# Mutating a nanobody against bacterial hypoxanthine phosphoribosyltransferase

Target, a bacterial hypoxanthine phosphoribosyltransferase: MTYEHSRRQHLTLLISRSVIEETVMRLAAQISEDYRGKELVAVGILKGAFIFMADLVRRLDIPLEVDFVTVSSYGSCTESSRTVTMRHDMTTDVNGKDVLVIEDIVDSGHTVCFVVEHLKARGAASVRMCALADKPSRREQDVRIDYLGFTVPDKFVVGYGLDFDNKFRYLPDIYALEGHATQR

Starting nanobody, numbered sequentially along the chain: QVQLQESGGGLVQPGGSLRLSCAASGRISRIYEMSWFRQAPGKEREFVAVAYWIGDSTFYADSVQGRFTVSRDDAKNTVYLQMNSLKPEDTAVYYCAIIPQDRSGRAYQYWGQGTQVTVSA

Predicted starting complex, target first:
């Protein structure tokens, strides 16, 4: 806590936990209605989505399976890498199933595009995308976000699973991190 | 269906002011957020501002902080962008975006078609 406490002077509250909860409830209601009478495979993109996905799936009013993937910008440094690779793949068979990809934030769109194409190649009957946050000014790929929580400023955002250098993920609110580069 | 109409763009001299409007129409029960973006020729789309209805807060890009102000008229489902102390660097097409809730309870993001702002001597 001492490290995090000393760094809180650089955090500006952006989205409170009560607003996050209302947003998750809104998204869950939309998704539950769209998939009524169907089965769903929910696929979370780790690590950032782990809190959002946990809160979301517990509010979905439909039968579902839960799985995860981890991807990386292989060979990445800051803005120089656009290559995405599968780091840890899911084990659930998606052939012929309806799949919902769950992501914490979409900015360039490369990760979402890669995961959606991966799932289509595995024979998913449908693939839709749920993102808690969107940073459309950073967009490099044309991606459809079927269920969007909110748009965030072009700043580093942390909390509720979102990190800077693996820090701040556990914060219950979402903050803008001031005094940092807006890229990455 | 929800439709957005931006207005208020035009030609202005450096140091001048403009006020952009973004009016949302259609079957809307409430609005969760409205935002402004801009895109200059040959450049990436740039975040300008966002206003969240829930929590009643507004945030600006560093490049416009202190010069631009967002306001809203909830009765008209309209957001305004007051742009003061305009610089040639502010020249761009300005787009608004909203996340409304329609009467069926669905909330999708909609974008307007844009309004041109030109700042030149």
């Amino acid at each position: 806590m001492t490290y995090e406490h000393s760094r809180r002077q650089h955090l500006t509250l952006l989205i409170s936990r009560s607003v996050i909860e209302e947003t998750v409830m809104r998204l869950a209601a939309q998704i539950s209605e769209d998939y009524r009478g169907k089965e769903l495979v929910a696929v979370g993109i780790l690590k950032g989505a782990f809190i959002f996905m946990a809160d979301l799936v517990r509010r979905l009013d439909i039968p579902l399976e839960v799985d995860f993937v981890t991807v990386s910008s292989y060979g990445s440094c800051t803005e120089s890498s656009r290559t995405v690779t599968m780091r840890h793949d899911m084990t659930t068979d998606v052939n012929g199933k309806d799949v919902l990809v769950i992501e914490d934030i979409v900015d360039s769109g490369h990760t979402v595009c890669f995961v959606v194409e991966h799932l289509k190649a595995r024979g998913a009957a449908s693939v839709r995308m749920c993102a808690l946050a969107d940073k459309p000014s950073r967009r490099e790929q044309d991606v459809r976000i079927d269920y969007l929580g909110f748009t965030v400023p072009d700043k580093f955002v942390v909390g509720y699973g979102l990190d800077f250098d693996n820090k701040f993920r556990y914060l219950p609110d979402i903050y803008a991190l001031e005094g940092h580069a807006t890229q990455r | 269906q929800v439709q957005l109409q931006e207005s208020g763009g035009g030609l202005v001299q450096p140091g001048g002011s403009l006020r952009l409007s973004c009016a949302a129409s259609g079957r809307i029960s409430r609005i969760y957020e409205m935002s402004w973006f801009r895109q200059a020729p040959g450049k990436e789309r740039e975040f300008v501002a966002v206003a969240y209805w829930i929590g009643d807060s507004t945030f600006y890009a560093d490049s416009v902080q202190g010069r631009f102000t967002v306001s809203r008229d909830d009765a008209k489902n309209t957001v305004y962008l007051q742009m003061n102390s305009l610089k040639p660097e502010d020249t761009a097409v300005y787009y608004c975006a909203i996340i409304p809730q329609d009467r069926s309870g669905r909330a999708y993001q909609y974008w307007g078609q844009g309004t041109q702002v030109t700042v030149s001597a």

The structures and binding effects below may be plausible, but all are computed and none is measured.

## Round 1: Y32G

The nanobody's Tyr32, in CDR1, rests against Arg26 on a target helix. Is the Y32G variant predicted to bind less well than the parent (the best design so far, here the starting nanobody)?

Result: Yes, much weaker binding is predicted. Gly32 keeps no lasting contact with the target. Position 32 probably needs a side chain to cover Arg26, and glycine may also loosen the loop.

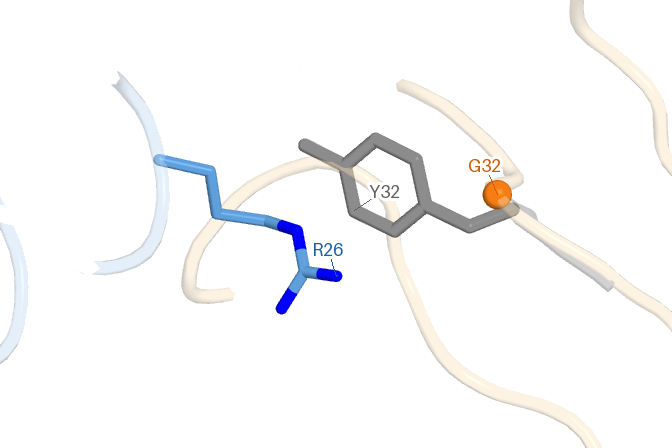
Y32G beside target Arg26, with the old side chain in gray, the new residue in orange and the target's residues in blue. Each close-up shows one of several predicted models, with close polar atoms joined by dashes; the description keeps to bonds found in a majority of the models.

## Round 2: Y52G+R106K

In CDR2, Tyr52 lies against target Leu14 and Ile15 and hydrogen-bonds to the backbone of target Thr151. In CDR3, Arg106 forms a salt bridge with target Asp34. Is predicted binding lost with Y52G+R106K?

Result: Yes, predicted binding declines sharply, and the variant cannot be placed reliably on the target. Lysine keeps the charge while glycine removes a whole ring, so Y52G is the likelier cause, though the pair does not separate them.

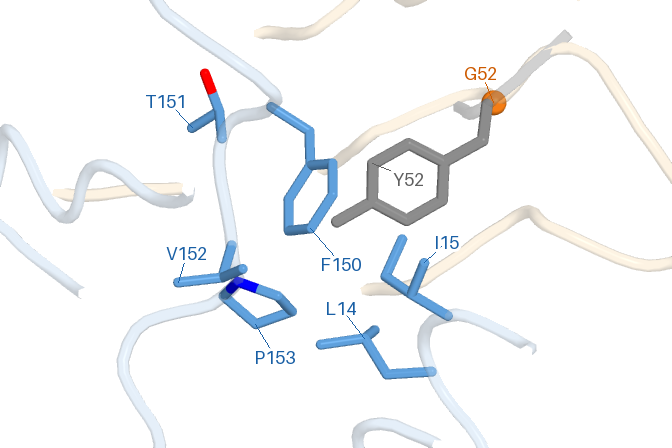
Y52G, with the variant laid onto the parent's pose, near target Leu14, Ile15 and Thr151.

## Round 3: Y32F+F59N

Tyr32 meets target Arg26, and Phe59 in CDR2 covers target Leu14. Would Y32F+F59N be preferred over the parent for engaging the target?

Result: No, the parent is predicted to bind better. Phe32 still meets Arg26, and Asn59 touches target Leu14 and Pro153. The nanobody's Phe47 gains Thr151, but its Val50 leaves Pro153 and its Tyr52 leaves Leu14. A polar amide may suit this hydrophobic patch poorly, although the hydroxyl lost at 32 could also matter.

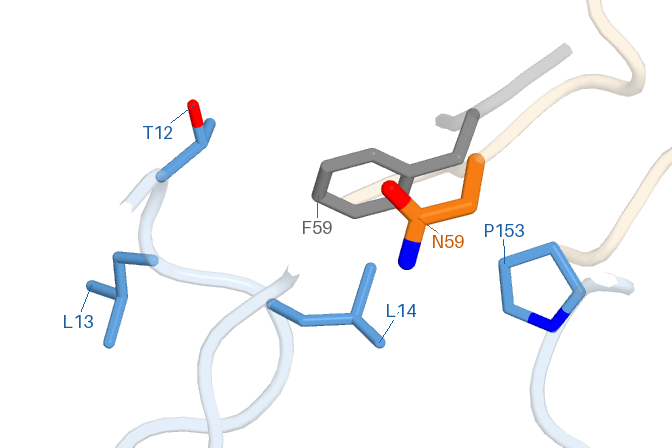
F59N beside target Thr12, Leu13, Leu14 and Pro153.

## Round 4: I54K+F59S

Both CDR2 residues have nonpolar partners on the target: Val19 for Ile54 and Leu14 for Phe59. What is the verdict on I54K+F59S?

Result: Strongly detrimental to predicted binding. No dependable binding position emerges. Putting a charge and a small polar group in place of hydrophobic side chains probably strips away useful contact, but neither mutation can be blamed individually.

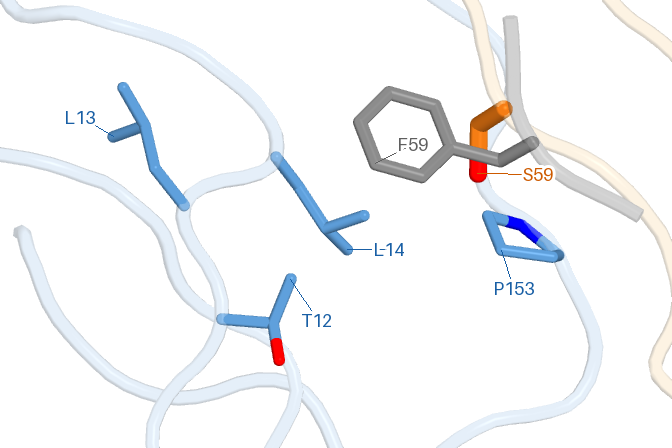
F59S with target Thr12, Leu13, Leu14 and Pro153.

## Round 5: Q109R

Gln109 in CDR3 touches target Leu148 and hydrogen-bonds to target Thr151. How should Q109R be ranked against the parent in predicted binding to the target?

Result: Above the parent in predicted binding, so Q109R is carried forward. Arg109 keeps both interactions, reaches target Pro136 and forms a salt bridge with target Asp134. The nanobody's Ile99 also gains Phe150, while its Val50 loses Pro153. Arginine's long stem and charged tip seem to suit a nonpolar surface with an acid beside it, despite the like charge of target Arg139 nearby.

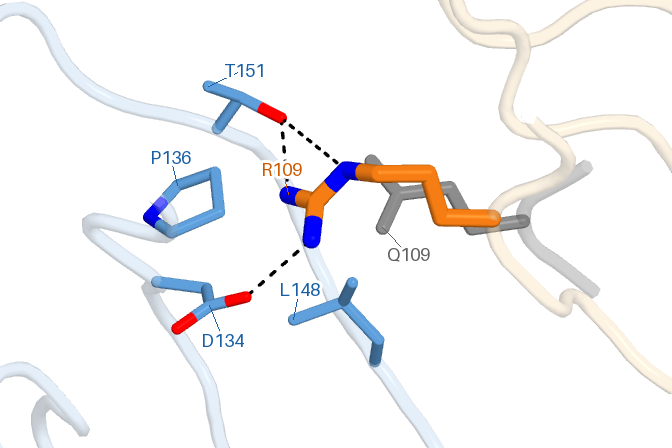
Q109R among target Asp134, Pro136, Leu148 and Thr151.

## Round 6: Y32L+Y108D

Tyr32 rests against target Arg26, while Tyr108 in CDR3 only grazes target Arg144, Ile145 and Asp146. Is the Y32L+Y108D variant expected to bind less well than the parent?

Result: No, better binding is expected, and both mutations join Q109R in the new parent. Leu32 keeps the Arg26 contact, and Asp108 stays at the fringe of Arg144 and Asp146. The nanobody's Arg106 gains target Gln30, while its Ile99 loses Phe150. Leucine may fit Arg26's nonpolar stem better, or aspartate may benefit from Arg144's charge, but the contacts do not settle which matters.

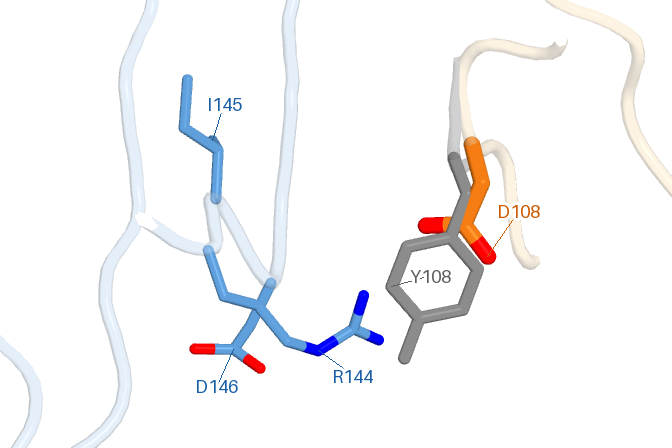
Y108D near target Arg144, Ile145 and Asp146.

## Round 7: L32K

The parent's Leu32 sits against target Arg26. Is modelled binding lost with L32K?

Result: Yes, modelled binding falls steeply. Lys32 forms a salt bridge with target Glu22, but the nanobody's Arg30 loses its own bridge to that residue. Arg106 also leaves target Gln30, and Arg109 leaves target Leu148. The new bridge appears merely to replace an existing one, at the cost of the nonpolar contact with Arg26.

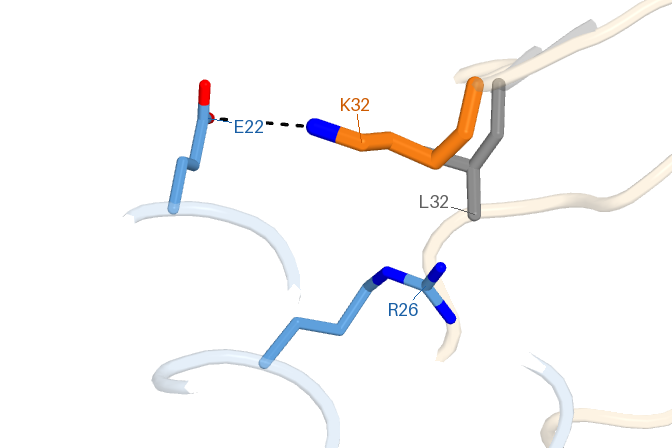
L32K with target Glu22 and Arg26.

## Round 8: G55N+F59L

In CDR2, Gly55 just brushes target Val19, and Phe59 covers target Leu14. Would G55N+F59L be preferred over the parent?

Result: No, the parent is expected to bind better. Asn55 contacts Val19, Leu59 meets Leu14 and Pro153, and the nanobody's Phe47 gains Thr151. Farther away, its Arg30 loses target Glu22, and its Arg106 leaves Gln30 and Asp34 to sit near the like-charged Arg144. The lost salt bridges may outweigh the local gains, though which mutation disturbs them is unclear.

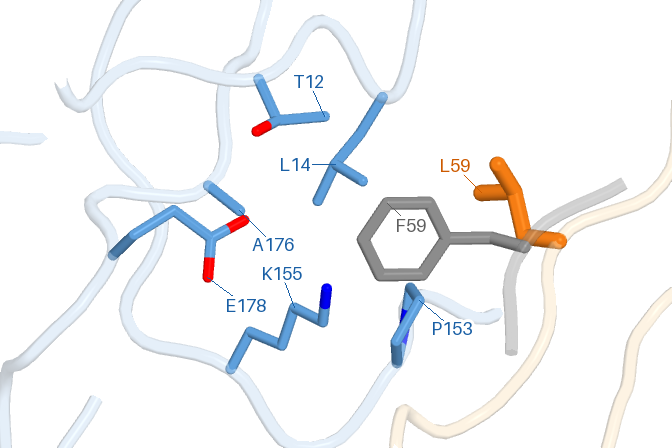
F59L near target Thr12, Leu14, Pro153 and Lys155.

## Round 9: E33V+R106K

Glu33 in CDR1 lies against target Phe150 and Thr151, hydrogen-bonding to the threonine's backbone and side chain. Arg106 touches target Gln30 and pairs with Asp34, close to the like-charged Arg128. What is the verdict on E33V+R106K?

Result: Highly detrimental, by prediction. The nanobody docks differently, with Val33 against target Val19 and Lys106 against target Arg17, another positive charge. Valine's side chain cannot hydrogen-bond, so losing the hold on Thr151 is a plausible cause, but R106K may contribute.

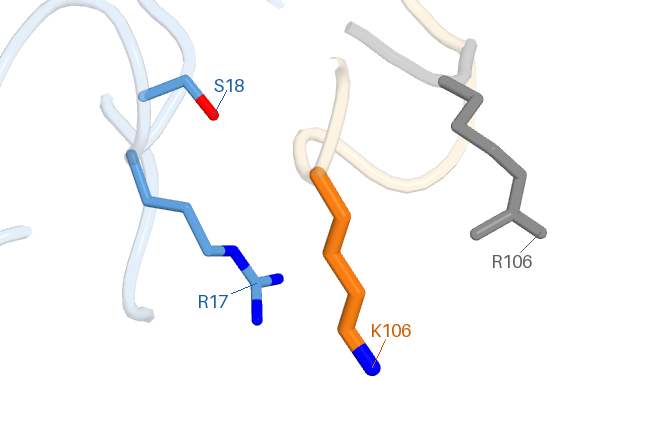
R106K, with the parent laid onto the new pose, beside target Arg17 and Ser18.

## Round 10: E33Y+A107I

Glu33 contacts target Phe150 and hydrogen-bonds to Thr151, while Ala107 in CDR3 skims target Arg26 and Gln30. How should E33Y+A107I be ranked against the parent?

Result: Far below it in predicted binding, with no trustworthy model of the complex. Tyrosine probably cannot reproduce glutamate's hydrogen bonds in the same space, and Ile107 may crowd the target helix. Either could be responsible.

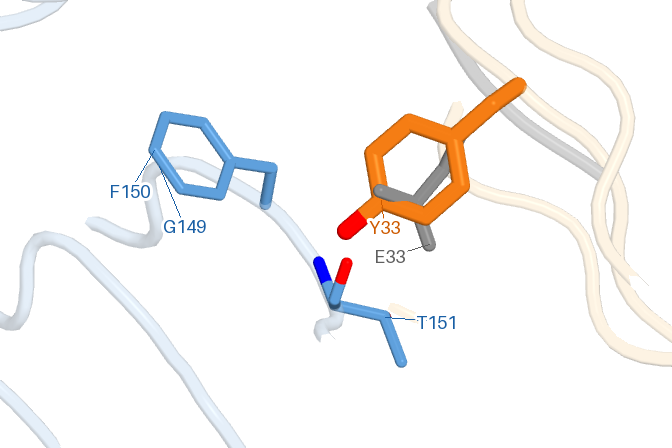
E33Y, with the variant laid onto the parent's pose, near target Gly149, Phe150 and Thr151.

## Round 11: L32Y+R109Q

These mutations restore the starting residues at 32 and 109. Leu32 meets target Arg26, and Arg109 engages target Asp134, Pro136, Leu148 and Thr151. Is the L32Y+R109Q variant predicted to bind less well than the parent?

Result: Yes, far weaker binding is predicted. Tyr32 still meets Arg26, and Gln109 keeps Leu148 and Thr151 but lacks the Pro136 contact and the Asp134 bridge. The nanobody's Arg106 also loses Gln30. This agrees with the value of Arg109 seen in round 5 and shows that Asp108 alone does not sustain the parent's advantage.

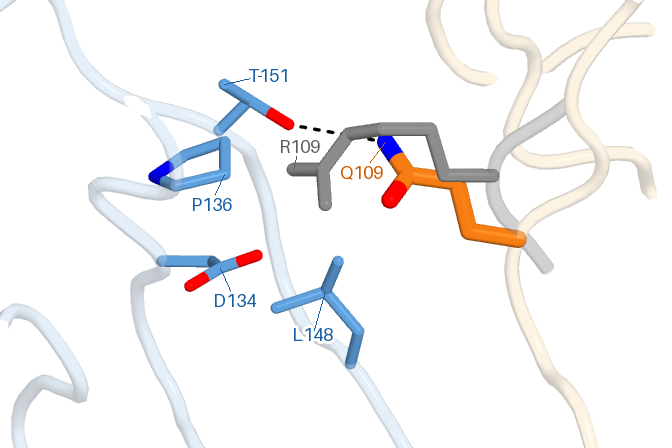
R109Q among target Asp134, Pro136, Leu148 and Thr151.

## Round 12: Y52N

In the current parent, Tyr52 contacts target Ile15 and hydrogen-bonds to the backbone of target Thr151. Is predicted binding lost with Y52N?

Result: Yes, predicted binding drops heavily, and the nanobody finds no convincing placement. Asparagine can form hydrogen bonds, but it is probably too short to reach Thr151 and too polar to replace the ring against Ile15.

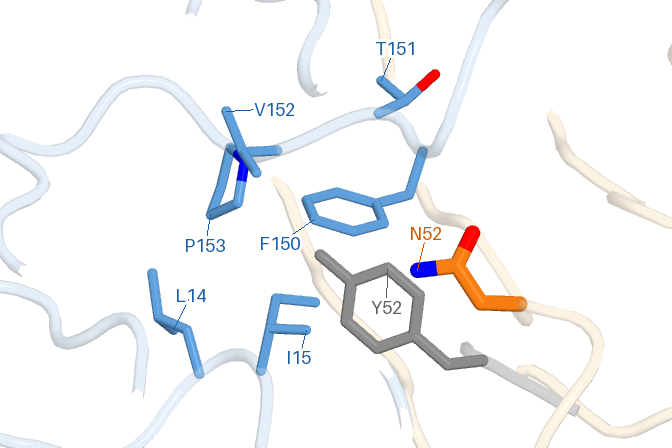
Y52N near target Leu14, Ile15, Phe150 and Thr151.

## Round 13: Y52F+G105S

Tyr52 links target Ile15 with the Thr151 backbone, and Gly105 in CDR3 lies at the edge of target Arg26 and Gln30. Would Y52F+G105S be preferred over the parent?

Result: No, the parent is predicted to bind much better. Phe52 contacts Ile15, Phe150 and Thr151, but the hydrogen bond is gone. Ser105 only brushes Gln30, and neighboring Arg106 loses both Gln30 and Asp34. Together with round 12, this suggests that position 52 needs both ring and hydroxyl, although serine may do its own harm by reshaping CDR3.

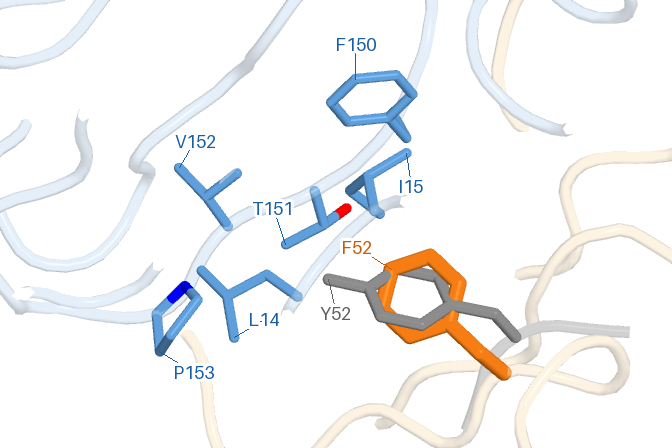
Y52F with target Ile15, Phe150 and Thr151.

## Round 14: I54Y

Ile54 rests against Val19 and Glu22 on the target helix. What is the verdict on I54Y?

Result: Neutral for predicted binding, so the parent keeps Ile54. Tyr54 retains Val19 and hydrogen-bonds to the backbone of target Leu14. The nanobody's Trp53 picks up Val19 and Glu22, and its Val50 regains Pro153, while its Ile99 loses Leu148. The site appears to have room for a ring, with gains and losses roughly cancelling.

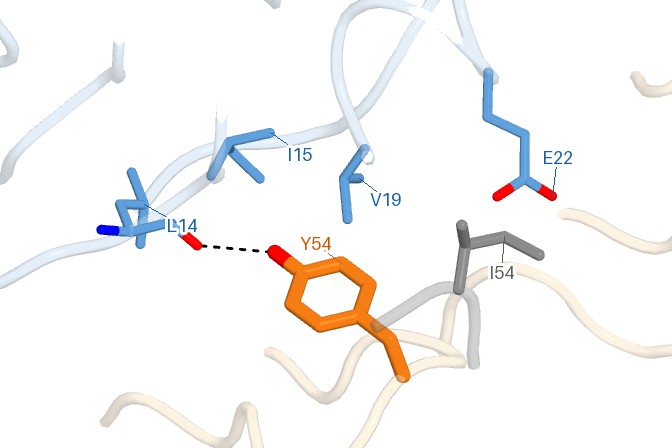
I54Y near target Leu14, Ile15, Val19 and Glu22.

## Round 15: R106Y

Arg106 touches target Gln30 and forms a salt bridge with Asp34, with target Arg128 close by. How should R106Y be ranked against the parent?

Result: Below it in computed binding. Tyr106 gives up those partners and makes only glancing contact with target Arg144 and Asp146. Arginine's contacts with the helix seem to be worth more than any repulsion from Arg128.

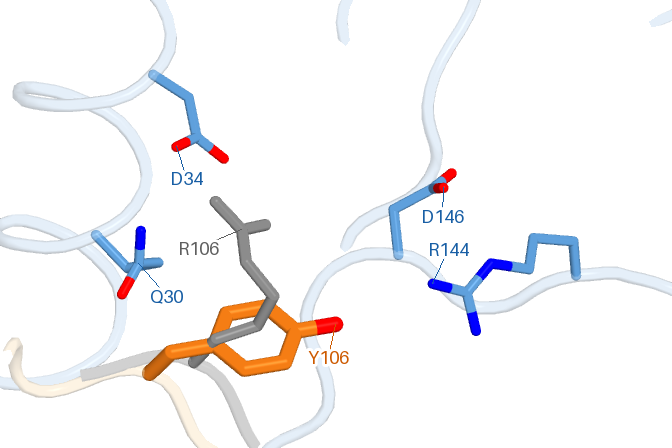
R106Y with target Gln30, Asp34, Arg144 and Asp146.

## Round 16: I99T

Ile99 in CDR3 leans against target Leu148. Is the I99T variant expected to bind less well than the parent?

Result: No, comparable binding is expected, and Ile99 stays. Thr99 has no persistent partner on the target. However, the nanobody's Phe37 gains Thr151, and its Ala107 settles against Arg26 and hydrogen-bonds through its backbone to Gln30. These gains may offset the loss, or Ile99 may simply contribute little.

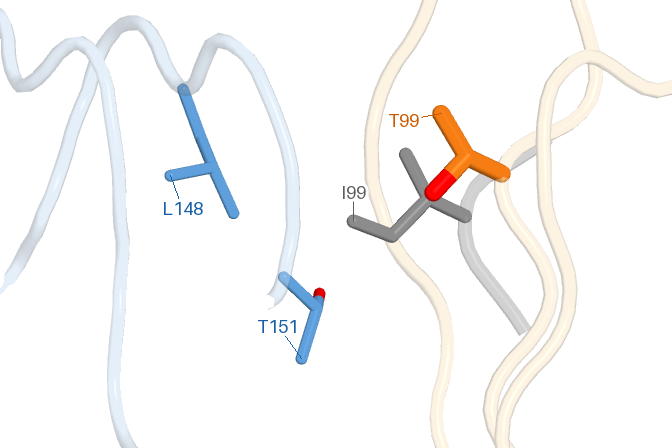
I99T beside target Leu148 and Thr151.

## Round 17: L32Q

Leu32 provides nonpolar contact with target Arg26. Is computed binding lost with L32Q?

Result: Yes, a large decline is predicted. Gln32 only grazes target Thr23, Arg26, Gly149 and Phe150. The nanobody's Ile99 gains Phe150, but its Arg30 loses Glu22, and its Arg106 leaves Gln30 and Asp34 for the vicinity of Arg144. Glutamine is close to leucine in size, so this result, alongside those for glycine and lysine, points to a need for hydrophobic bulk.

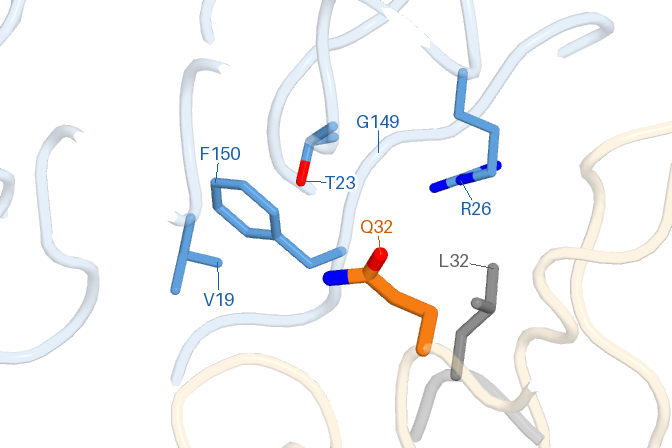
L32Q near target Thr23, Arg26, Gly149 and Phe150.

## The final design

The best design is the parent established in round 6, carrying Y32L+Y108D+Q109R. It is predicted to bind far better than the starting nanobody, and its interface is modelled with confidence.

Final sequence: QVQLQESGGGLVQPGGSLRLSCAASGRISRILEMSWFRQAPGKEREFVAVAYWIGDSTFYADSVQGRFTVSRDDAKNTVYLQMNSLKPEDTAVYYCAIIPQDRSGRADRYWGQGTQVTVSA

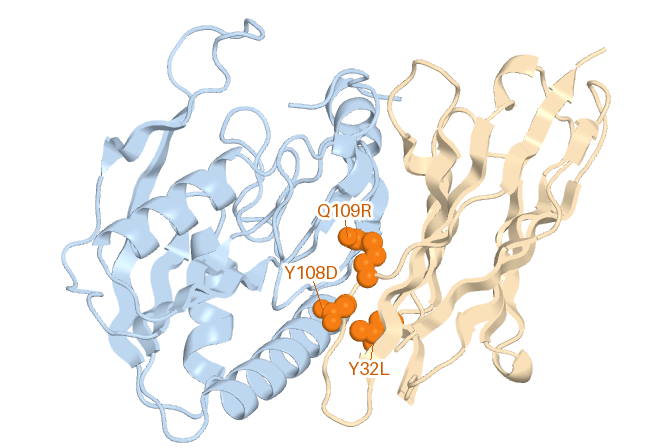
The whole final complex, with the target in pale blue, the nanobody in pale orange and the side chains that differ from the start as orange spheres.

## What this target wants from a binder

The predictions favor a binder that holds the target loop around Thr151 with hydrogen bonds and nonpolar contact. Tyr52 appears to need both its ring and its hydroxyl. Glu33 also looks important, although it is only ever changed alongside another residue. Arginine at 109 is the clearest single gain, reaching target Asp134 while lying along Pro136 and Leu148.

Along the target helix, the predictions favor a hydrophobic residue at 32 against Arg26, with leucine in the best design. They also favor arginine at 106 for Gln30 and Asp34, and an intact salt bridge from the nanobody's Arg30 to Glu22. Phe59 over target Leu14 is worth keeping, though that evidence comes from paired mutations, as does the case for Asp108. Position 54 accepts isoleucine or tyrosine, and position 99 isoleucine or threonine.

The changes to avoid, on these predictions, are glycine, lysine or glutamine at 32, loss of the hydrogen bonds to Thr151, and new contacts that come at the expense of existing salt bridges.